User: The target is a bacterial acyltransferase.

Target sequence: MNIAEQNIMNTPTEEASAAVATSVQKLIGSLIYIICGFIGYLPFHTLRISCLRLLNAKIGKRTGVYRGFEVRRPRFLTIGNSSVIGHGALLDARCGLTIGDNVNLSNEVMIWTLHHDYNDSGFGQTGAPVSIGNYAWICSRAIILPGVTIGEGAVVAAGAVVTRDVAPYTVVGGVPAKAIANRNKNLNYDLGNAILPII

Starting minibinder: GAEEVEREIEETRKRKIQMQAKLVQVQQKSPDEEDFREANKKVTKFLFAFDAIGAYEDPEDKRKALEKAQRALEEAEKVLEELLEKLNQ

Model: Every structure and outcome discussed here is a computational prediction, not an experimental measurement.

User: What happens with K16R and A55S together?

Model: Predicted binding is greatly reduced, so the starting design remains the reference. Binder K16, in helix 1, forms a salt bridge with target D165, while binder A55, in helix 2, rests against target P168. The variant cannot be placed reliably on the target. Arginine keeps the charge and serine stays small, but either could be responsible.

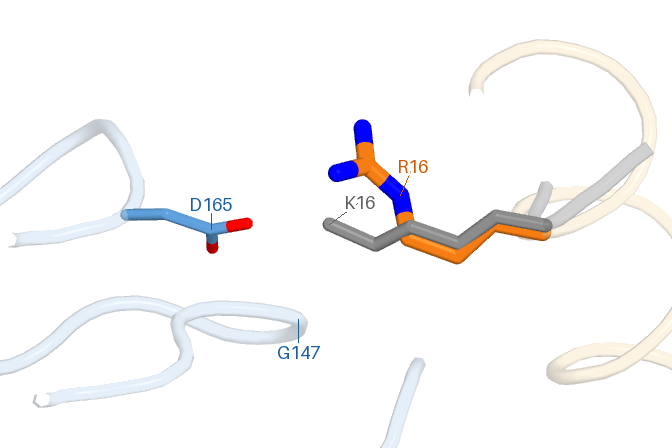
K16R overlaid on the reference pose near target G147 and D165, with the old side chain gray, the new one orange and target residues blue. Each close-up shows one of several predicted models, with close polar atoms joined by dashes; some don't hold up in repeat predictions, and the text doesn't count them.

User: What about Q27R, in helix 1?

Model: It is predicted to be strongly deleterious. Binder Q27 lies against target F76 and C95, and with arginine no dependable binding pose emerges. A long, charged side chain probably suits this nonpolar patch poorly.

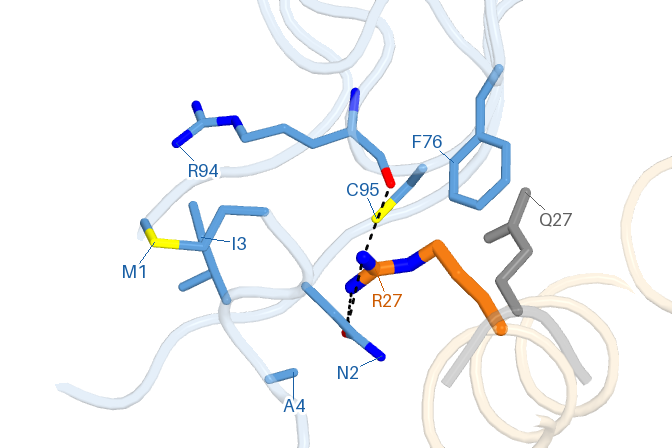
Q27R beside target F76, R94 and C95.

User: And E33R, in helix 2?

Model: Predicted affinity decreases sharply. Binder E33 touches target N56, whereas the variant's placement is uncertain. Target R75 is nearby, so reversing the charge may introduce repulsion.

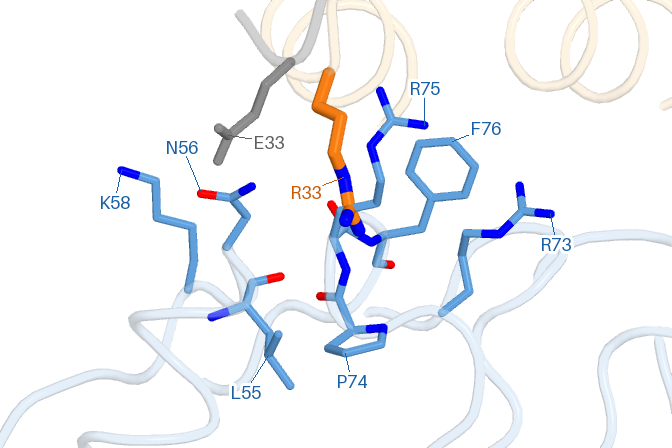
E33R overlaid on the reference pose, with target N56, K58, R73 and R75.

User: How does Q20V fare?

Model: It gives a large predicted loss. Binder Q20, in helix 1, sits against target A128 and P129, and the valine variant has no trustworthy pose. The shorter, branched side chain may fail to reach that loop, and valine is also less favorable in helices.

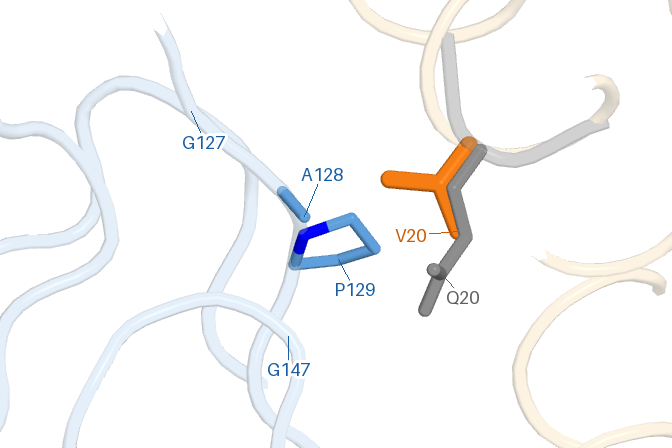
Q20V overlaid on the reference pose near target G127, A128 and P129.

User: What does A55R do?

Model: It is predicted to weaken binding greatly. Alanine's contact with target P168 gives way to a salt bridge with target E152. Elsewhere, binder E33 gains a salt bridge with target R75 and binder F36 meets target C95, but binder N40 loses its hydrogen bond to target T98. The bulky arginine may shift helix 2, at a cost the new contacts do not repay.

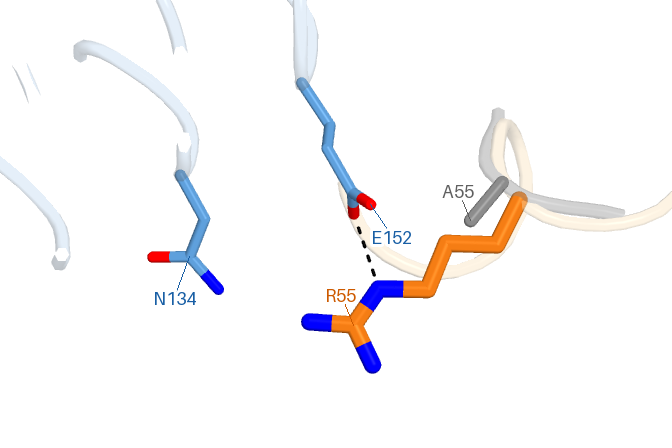
A55R near target N134 and E152, with the old binder overlaid on the new pose.

User: And F48H, in helix 2?

Model: Predicted binding is essentially unchanged, and the reference keeps F48. Phenylalanine covers target S131, I132, G133 and T149. Histidine touches only S131 and T149 but adds a hydrogen bond to S131, which may offset the lost packing.

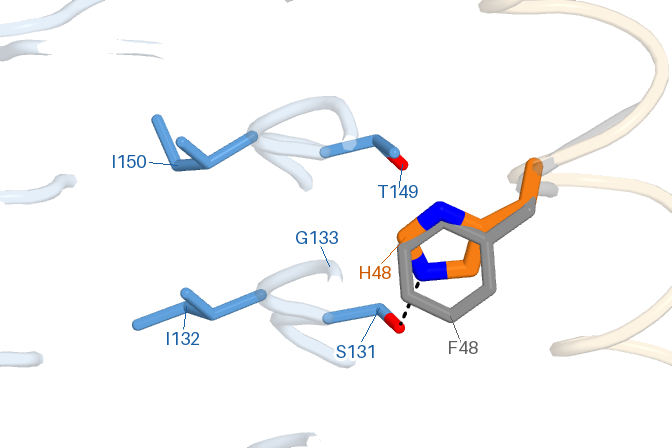
F48H with target S131, I132, G133 and T149.

User: What comes of combining S30G and D32S?

Model: The pair is predicted to be beneficial, and this variant becomes the reference. Both positions lie in the loop between the binder's helices, without persistent target contact before or after. Nearby, binder E33 gains a hydrogen bond to target N56. A more flexible, less charged loop might help its neighbors settle, though neither substitution can be credited alone.

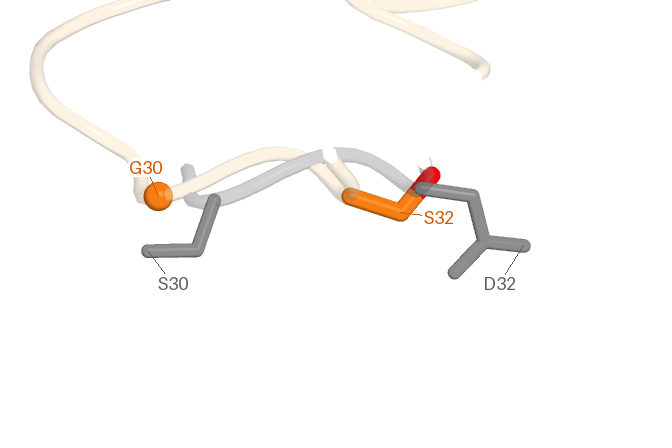
S30G and D32S, with no target residue close enough to draw.

User: How about R37K with T44V, both in helix 2?

Model: Predicted affinity decreases steeply. In the reference, binder R37 hydrogen-bonds to target T78 and to the backbone of target N56, R75 and L77, while binder T44 hydrogen-bonds to target T98. The variant yields no reliable pose. Lysine offers fewer hydrogen-bond donors than arginine, and valine lacks threonine's hydroxyl, so either could account for the loss.

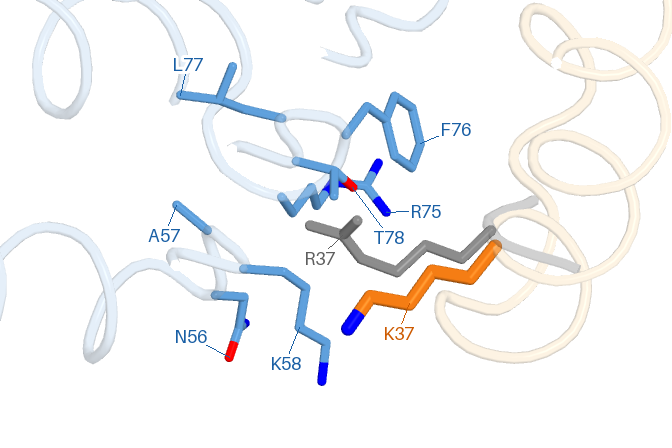
R37K overlaid on the reference pose among target N56, R75, L77 and T78.

User: And F36L with D51I, on the same helix?

Model: Together they are predicted to be neutral, and neither is kept. Binder F36 contacts target F76, C95 and G96, of which leucine retains only F76. Binder D51 touches target T149 but lies near the like-charged target D165. Isoleucine removes that charge and contacts target T149, G151, D165 and P168. Helix 1 contacts also rearrange, with binder Q27 moving from target R94 to F76 and C95. Gains and losses may cancel.

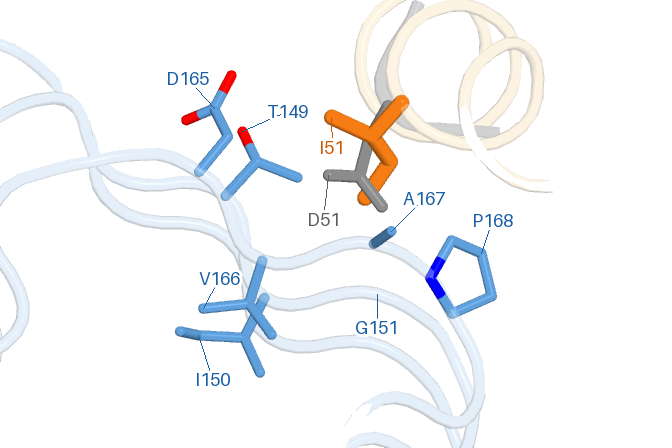
D51I with target T149, G151, D165 and P168.

User: What is the effect of L47F?

Model: It is predicted to be highly deleterious. Binder L47, in helix 2, only grazes target P129, S131 and T149, and the variant cannot be positioned with confidence. Such light contacts do not explain the result, though there may be too little room for a ring.

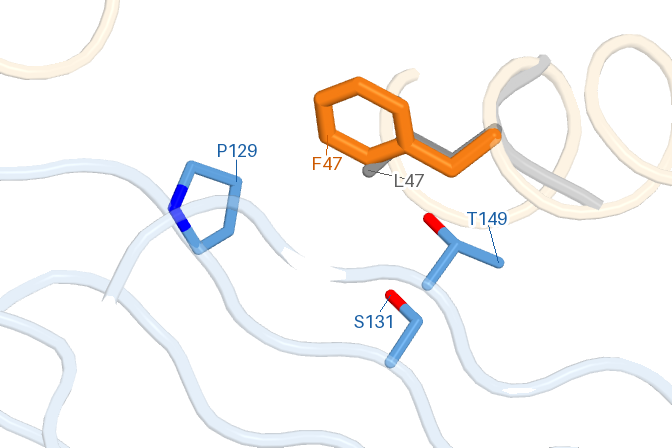
L47F overlaid on the reference pose near target P129, S131 and T149.

User: And L23F, in helix 1?

Model: Predicted affinity increases, so F23 joins G30 and S32 in the reference. Both leucine and phenylalanine rest on target P129, and an aromatic face may fit the proline ring better. Binder Q27 again moves from target R94 to F76 and C95, although that also occurs in the neutral F36L and D51I variant. Binder V24 loses contact with target G127, and binder E33 loses its hydrogen bond to target N56.

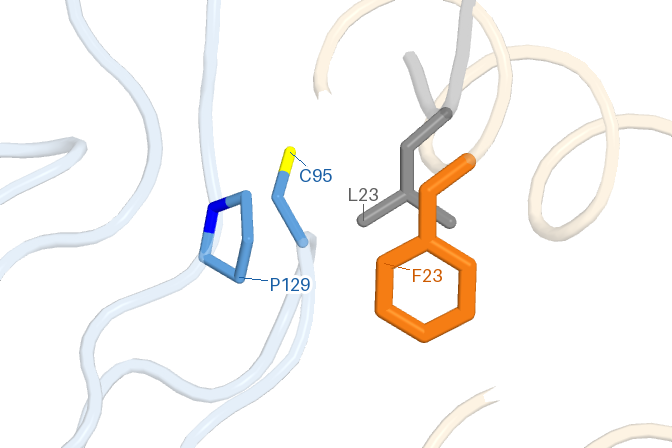
L23F beside target C95 and P129.

User: How does Q27L compare with that reference?

Model: It is predicted to strengthen binding and is carried forward. Binder Q27 contacts target F76 and C95 and hydrogen-bonds to the backbone of target C95 and G96. Leucine keeps the packing without those bonds. Taken with Q27R, this suggests that the patch prefers a nonpolar partner, perhaps because glutamine's hydrogen bonds barely repay the cost of shedding water.

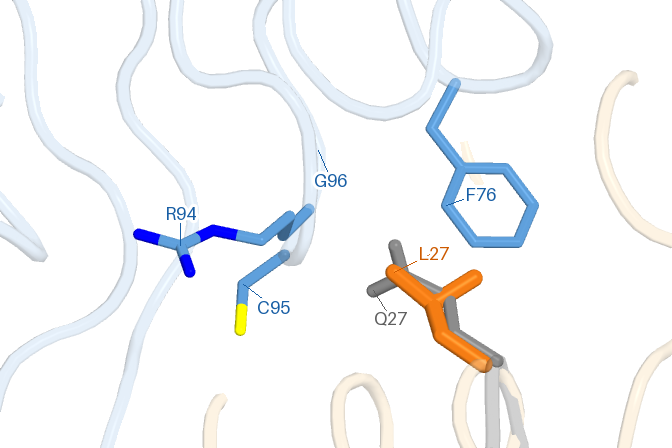
Q27L with target F76, R94, C95 and G96.

User: What about Q20T together with F36E?

Model: Predicted binding is much reduced. In the reference, binder Q20 lies against target A128 and P129, and binder F36 against target F76. The variant has no well-defined pose. Threonine may fall short, as proposed for valine, while glutamate puts a charge beside an aromatic ring. Their effects cannot be separated.

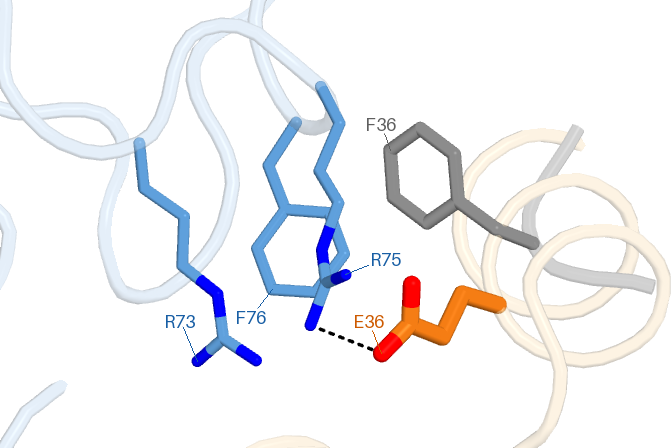
F36E near target R73, R75 and F76.

User: What does K16T do?

Model: It brings a large predicted loss. Binder K16 pairs with target D165, and with threonine the binder's placement becomes uncertain. A short, uncharged side chain cannot form that salt bridge, which suggests the pairing is an important anchor.

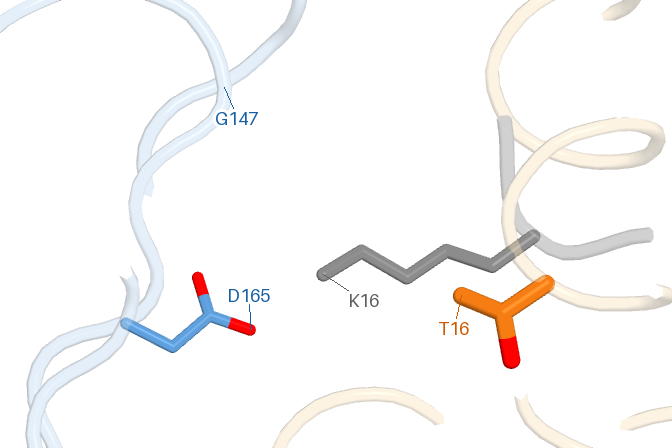
K16T beside target G147 and D165.

User: And P31Y with R37L?

Model: The combination is predicted to weaken binding severely. The backbone of binder P31, in the loop, hydrogen-bonds to target R75, and binder R37 bonds to target T78 and the backbone of target N56 and R75. No credible pose emerges for the variant. Leucine's side chain cannot form those bonds, and replacing proline may reshape the loop, so both are plausible causes.

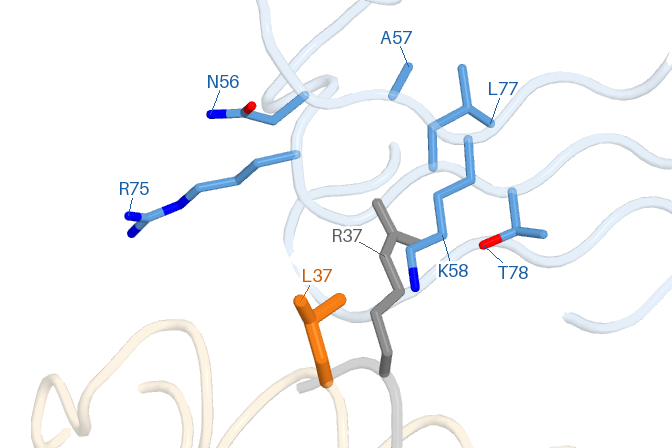
R37L among target N56, R75, L77 and T78.

User: Which design is best overall?

Model: The one carrying L23F, Q27L, S30G and D32S, whose predicted binding is greatly improved over the start.

Its sequence: GAEEVEREIEETRKRKIQMQAKFVQVLQKGPSEEDFREANKKVTKFLFAFDAIGAYEDPEDKRKALEKAQRALEEAEKVLEELLEKLNQ

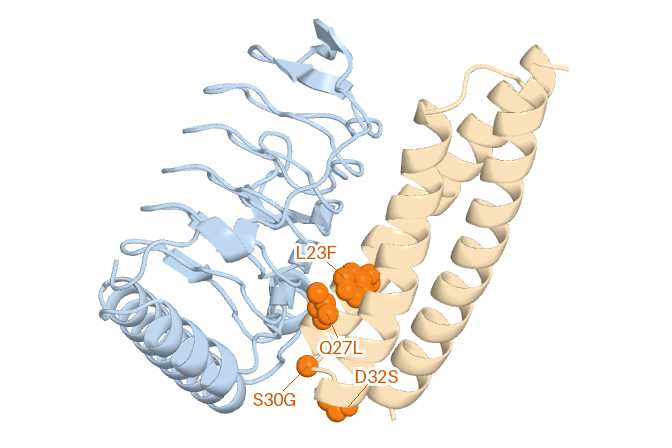
The final complex, with the target pale blue, the binder pale orange and side chains that differ from the start as orange spheres.

User: What does this target want from a binder?

Model: On helix 1, the predictions favor lysine at 16 for target D165, glutamine at 20 against target A128 and P129, an aromatic ring at 23 on target P129, and leucine at 27 against target F76 and C95. In the loop, they favor G30 and S32 together, flanking P31.

On helix 2, they favor keeping hydrogen-bonding side chains: binder R37 for target T78 and nearby backbone, and binder N40 for target T98. The case for R37 rests on paired substitutions, and N40 is never substituted. Binder F36 covers target F76, while position 48 accepts phenylalanine or histidine against target S131 and T149.

The predictions disfavor arginine at binder positions 27, 33 and 55, short branched residues at 16 and 20, and phenylalanine at 47.